# Mutational analysis of a minibinder against a bacterial PIN domain-containing protein

The starting design was an 86-residue, four-helix minibinder set against a bacterial PIN domain-containing protein. Nothing was measured in the laboratory; every structure and every effect on binding was a computed prediction.

Target sequence: MAKVYIETSIVSYLTARPSNNLIAAAWQKGTADWWETQRKRFSLYISEVVIEEAGRGDESAASRRLAILEDIEILQLDEKSVELSKALIGEGGIPKKALDDALHVAVSAVNRMDFLLTWNCRHIDNAEKKPKIRAIIENHGYHCPEIATPIELMGVYDDD

Starting design: QKKRKLSKKEEKRLKKLVKKMIKILKKQGQGKGFYDPENEEVINEFLLLLPYADRDIIRKFLYENFPEEEADENMDLLERYLSQYQ

The binder wrapped around the target's helical stretch from L22 to D33. Its fourth helix also reached target residues W119 to A127 and E152, while its first loop hydrogen-bonded to target S19 and N20. Each design was built from, and compared with, the best one so far, called the template. All mutations were in the binder.

## 1. M21F and L62A

M21 in helix 1 and L62 in helix 3 both rested against target L22. Mutating them was predicted to impair binding severely, and no reliable complex emerged. Enlarging one side chain while shortening the other may have spoiled the fit around that leucine.

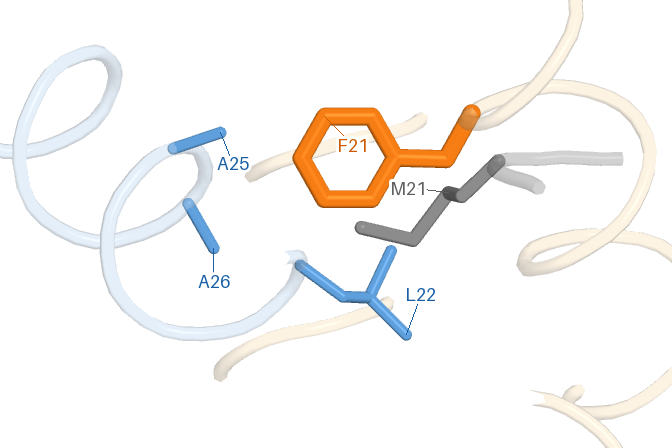
M21F near target L22, A25 and A26, with the old side chain gray, the new one orange and target residues blue. Throughout, dashed lines are the polar contacts of just the one model drawn; the text follows the consensus of the predictions, so the two can differ.

## 2. Q30V, G31A, Q84I and Y85M

Loop residues Q30 and G31 made backbone hydrogen bonds to target N20 and S19. In helix 4, Q84 lay against target D125, N126 and A127, and Y85 hydrogen-bonded to target E152. Predicted binding was impaired. V30 touched target A25, but the other three new residues found no lasting partner. Nonpolar side chains at 84 and 85 probably suited that polar surface poorly.

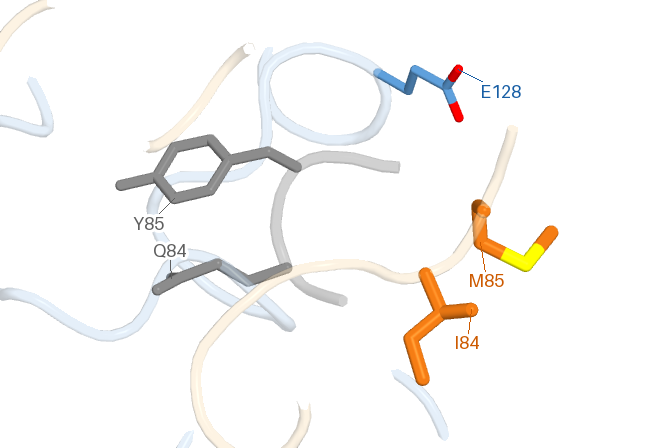
Q84I and Y85M with target E128, the old binder overlaid on the new pose.

## 3. L25V and E40Y

L25 in helix 1 contacted target L22, and E40 in helix 2 sat near the like-charged target D33. The pair was predicted to impair binding greatly. V25 touched target N20 and L22, while Y40 met target D33 and M154 and hydrogen-bonded to T37. The binder shifted and lost its first-loop hydrogen bonds, which may have outweighed any relief from repulsion.

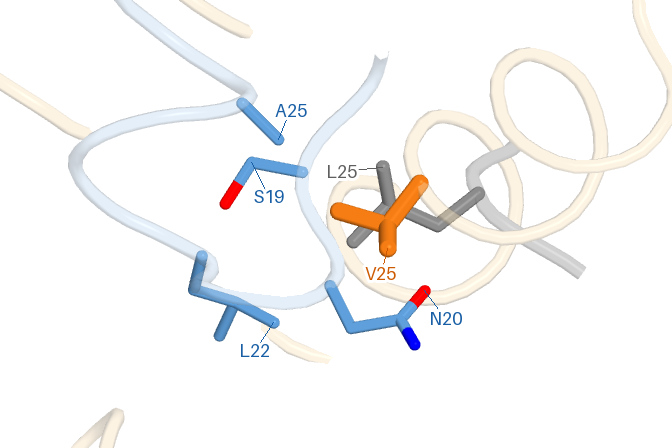
L25V near target S19, N20, L22 and A25, the old binder overlaid on the new pose.

## 4. N44I and Y85N

N44 in helix 2 only grazed target D33, whereas Y85 bonded to target E152. These mutations were predicted to impair binding. I44 reached target Y157, but N85 made no steady contact, plausibly being too short to replace tyrosine. The first loop also exchanged its two hydrogen bonds for one from binder Q28 to target S19.

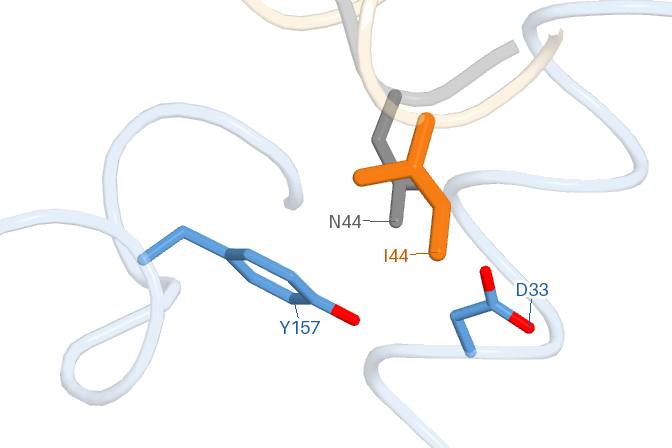
N44I with target D33 and Y157.

## 5. L48I and Q84V

L48 in helix 2 brushed target I151, and Q84 lay along target D125 to A127. A large impairment of binding was predicted, with no dependable pose. Both replacements branch close to the backbone, which helices tend to disfavor, and valine cannot offer glutamine's polar interactions. Either could have contributed.

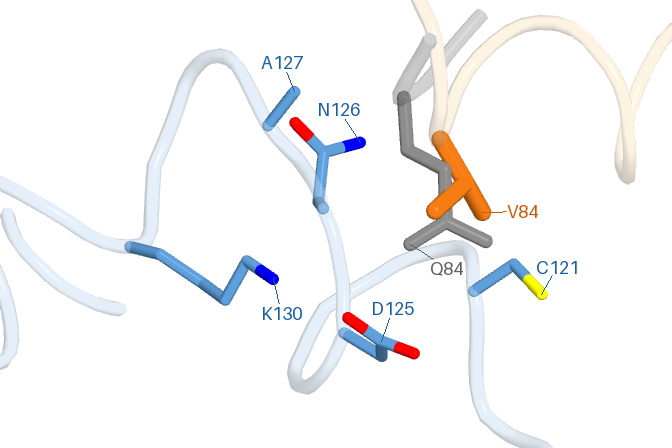
Q84V near target C121, D125, N126, A127 and K130.

## 6. E40D and R80D

Both original residues faced their own charge: E40 near target D33, and R80, in helix 4, against target R122. This design was predicted to improve binding and became the template. D40 formed a salt bridge with target K29, and D80 formed one with R122. Binder L47 and L50 also gained contact with target W27. Better charge pairing was the likely benefit, and the first-loop hydrogen bonds, lost here too, appeared dispensable.

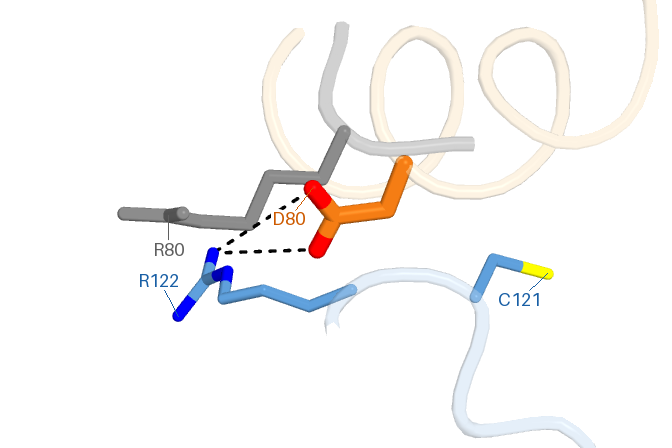
R80D beside target C121 and R122.

## 7. D40Y and L77F

D40 held the salt bridge to target K29, while L77 in helix 4 covered target I23 and A24. Replacing both was predicted to impair binding sharply. Y40 lay against target D33 without the bridge, and F77 added contacts with target N21 and W27. The wider contact apparently could not offset the lost charge pair, or the ring itself fitted badly.

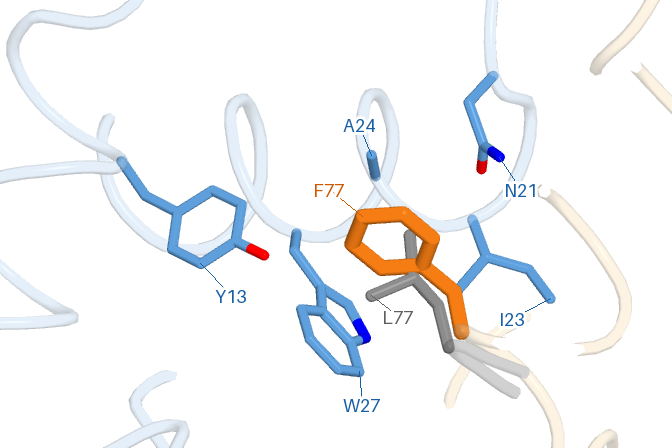
L77F among target Y13, N21, I23, A24 and W27.

## 8. D40E and L77F

The same two residues, partners of target K29 and of target I23 and A24, were mutated again, this time retaining the charge at 40. Predicted binding was again heavily impaired. E40 sat near target D33 without bridging to K29. F77 touched target N21, I23 and A24, while binder L62 lost target L22. Both designs combined a lost bridge with a bulkier residue 77, so the causes remained entangled.

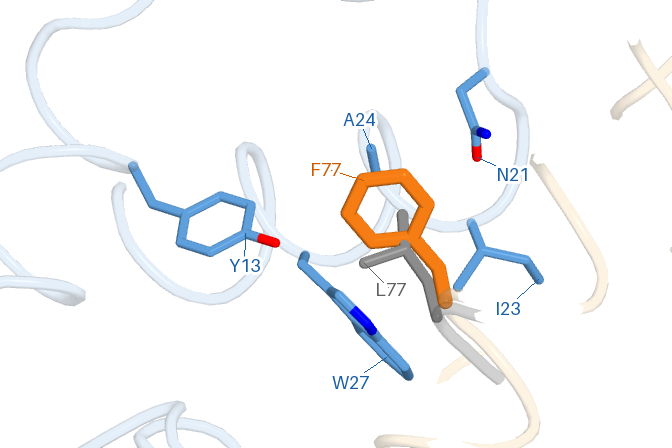
L77F with target Y13, N21, I23, A24 and W27.

## 9. L47F and Q84K

In the template, L47 of helix 2 touched target W27 and I151, and Q84 touched target C121 and D125. Together, the mutations were predicted to improve binding, and both were carried forward. F47 kept leucine's partners and added target A26 and G30, while K84 formed salt bridges with target D125 and E152. Fuller hydrophobic packing and a positive charge between two acids could each have helped.

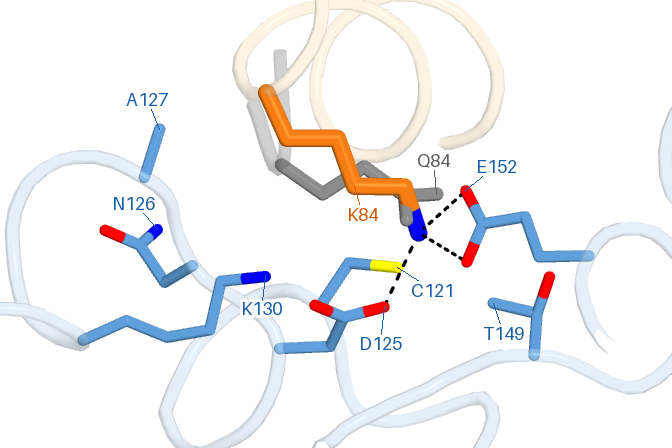
Q84K among target C121, D125, N126, A127, K130, T149 and E152.

## 10. L25K and Y81F

L25 lay against target N20, N21 and L22, and Y81 in helix 4 against target W27, W119, T149 and E152. The prediction was a severe impairment of binding. K25 scarcely reached target N20. F81 kept both tryptophans and gained target I151, but lost T149 and E152, suggesting that the tyrosine hydroxyl suited the polar edge of this site.

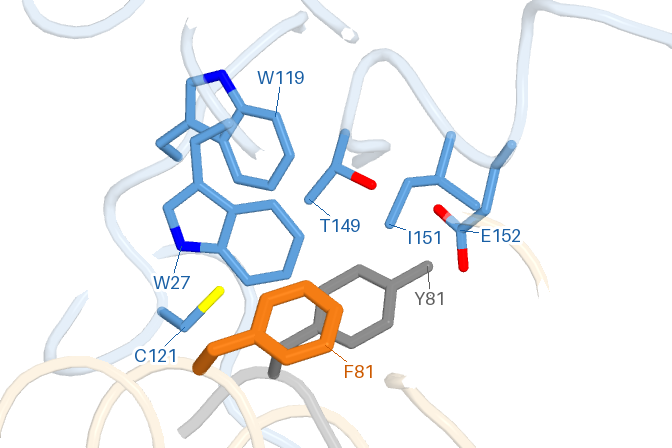
Y81F near target W27, W119, C121, T149, I151 and E152.

## 11. L25K, L48M, N74D and Q86S

L25 contacted target N20 to L22, and N74 in helix 4 hydrogen-bonded to the backbone of target L22 and I23. L48 and the terminal Q86 had no steady partners. This combination was predicted to improve binding and became the template.

D74 extended the backbone bonding to target A24. Aspartate is well suited to capping the exposed amide groups at the start of a helix, which offers a likely explanation, although no mutation was isolated. K25 bonded to the backbone of target S19 and touched N20, L22 and A25. M48 stayed out of contact, and S86 grazed target A127. Since lysine was tolerated at 25 here, suspicion for design 10 fell more on Y81F.

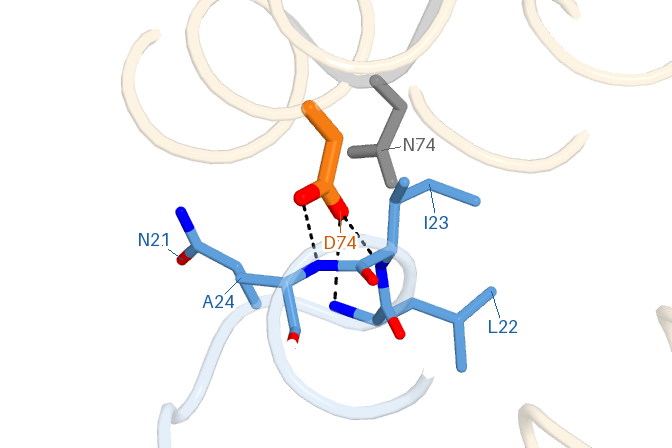
N74D at target N21, L22, I23 and A24.

## 12. D40S and L62N

D40 paired with target K29 while remaining near D33, and L62 covered target L22 and I23. Mutating them was predicted to impair binding substantially. S40 retained a hydrogen bond to K29, but N62 hardly reached L22. Weakening a charge pair and placing a polar group at a hydrophobic patch were both plausible costs.

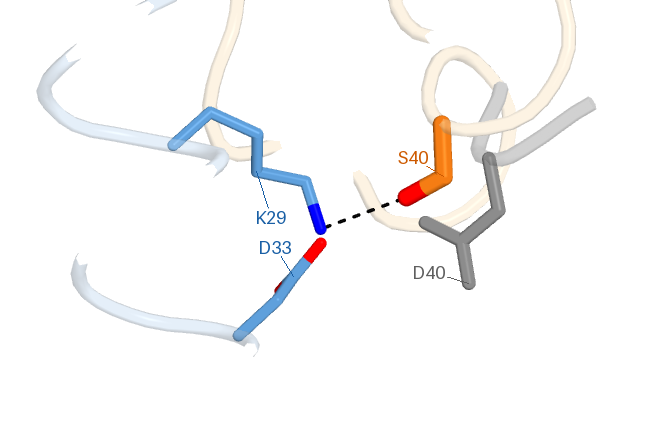
D40S with target K29 and D33.

## 13. E73H and D74M

In helix 4, E73 hydrogen-bonded to target N21, and D74 to the backbone of target L22 to A24. Binding was predicted to be greatly impaired, and the binder could not be placed with confidence. Methionine cannot cap a helix as aspartate does, although the histidine may also have mattered.

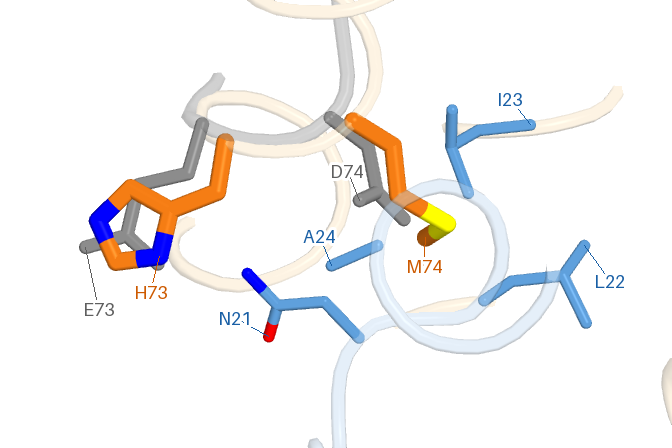
D74M and E73H near target N21 to A24, the variant overlaid on the earlier pose.

## 14. Y35W, L50R, E73D and S86K

Loop residue Y35 leaned on target K29, and L50 in helix 2 on target W27. E73 bonded to target N21, and S86 skimmed target A127. The four mutations were predicted to impair binding drastically, leaving no trustworthy pose. Arginine may have disrupted the hydrophobic packing around W27, but the contacts could not identify a cause.

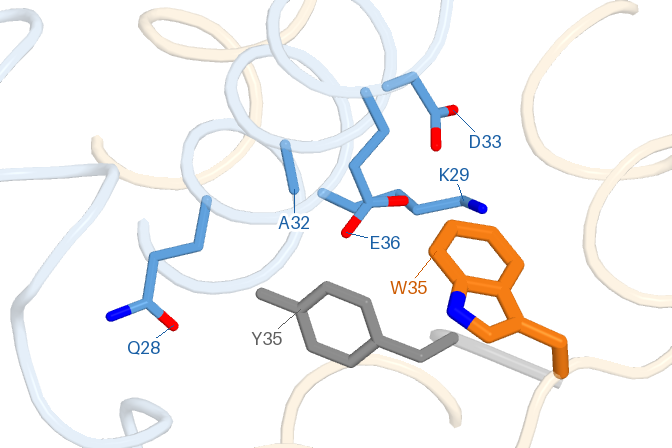
Y35W near target Q28, K29, A32, D33 and E36, the variant overlaid on the earlier pose.

## 15. D74L and K84R

D74 capped the target helix, while K84 bridged target D125 and E152, close to K130. A large impairment of predicted binding followed, again without a reliable complex. Because arginine preserved the positive charge, losing the cap seemed the likelier cause, though the larger arginine group might also have fitted poorly.

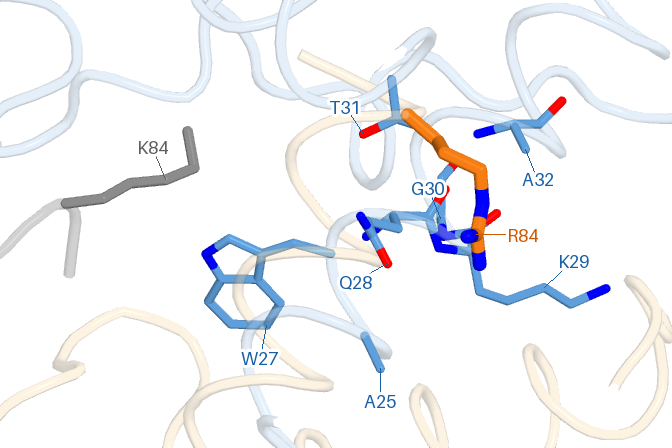
K84R with target A25 and W27 to A32, the variant overlaid on the earlier pose.

## 16. F66D, D74F, D80Y and Y81R

Loop residue F66 touched target L22, and D74 bonded to the backbone there. D80 engaged target C121 and R122, while Y81 lay against target W27, W119 and T149 and bonded to E152. These mutations were predicted to impair binding severely and gave no credible pose. Two aromatic residues became charged and two acids became aromatic, probably mismatching several sites at once.

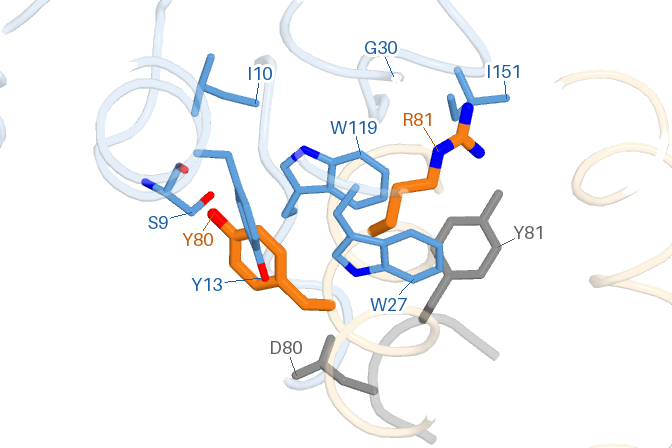
Y81R and D80Y with target S9, I10, Y13, W27, G30, W119 and I151, the variant overlaid on the earlier pose.

## 17. F46H and K84G

F46 in helix 2 lightly touched target I23, A26 and W27, and K84 paired with target D125 and E152. Here predicted binding was strongly impaired, and the pose was unresolved. Glycine could form neither salt bridge and may have loosened the helix, while histidine brought polarity to a hydrophobic surface.

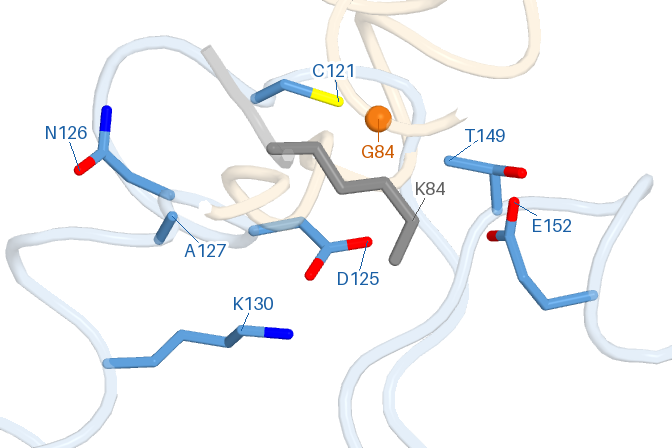
K84G near target C121, D125, N126, A127, K130, T149 and E152, the variant overlaid on the earlier pose.

## The best design and the target's preferences

Design 11 was the best overall, carrying L25K, E40D, L47F, L48M, N74D, R80D, Q84K and Q86S. Its interface was modelled with confidence, and its predicted binding was greatly improved over the start.

Final design: QKKRKLSKKEEKRLKKLVKKMIKIKKKQGQGKGFYDPENDEVINEFFMLLPYADRDIIRKFLYENFPEEEADEDMDLLEDYLSKYS

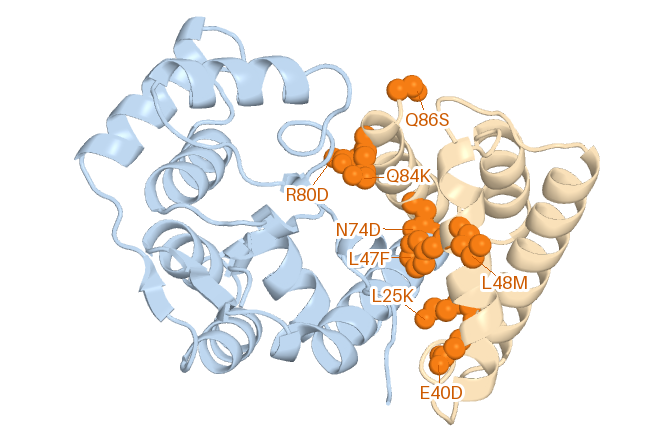
The final complex, with the target pale blue, the binder pale orange and side chains differing from the start as orange spheres.

Because mutations always came in groups, the preferences at individual positions remained inferences. The predictions favored hydrophobic cover over target L22, I23, A26 and W27, supplied by binder F47, L50, L62, F66 and L77. Beside this core, they favored a short hydrogen-bond acceptor at binder position 74, preferably aspartate, to cap the target helix, and tyrosines at 81 and 85 to reach target E152. Complementary charges completed the interface: aspartate at 40 for target K29, aspartate at 80 for target R122, and lysine at 84 for target D125 and E152.

The predictions argued against nonpolar residues at binder positions 74 and 84, polar or charged replacements in the hydrophobic core, shortening L62, enlarging L77 and giving up either tyrosine's hydroxyl. They favored matching each part of the target's chemistry over simply touching more of it.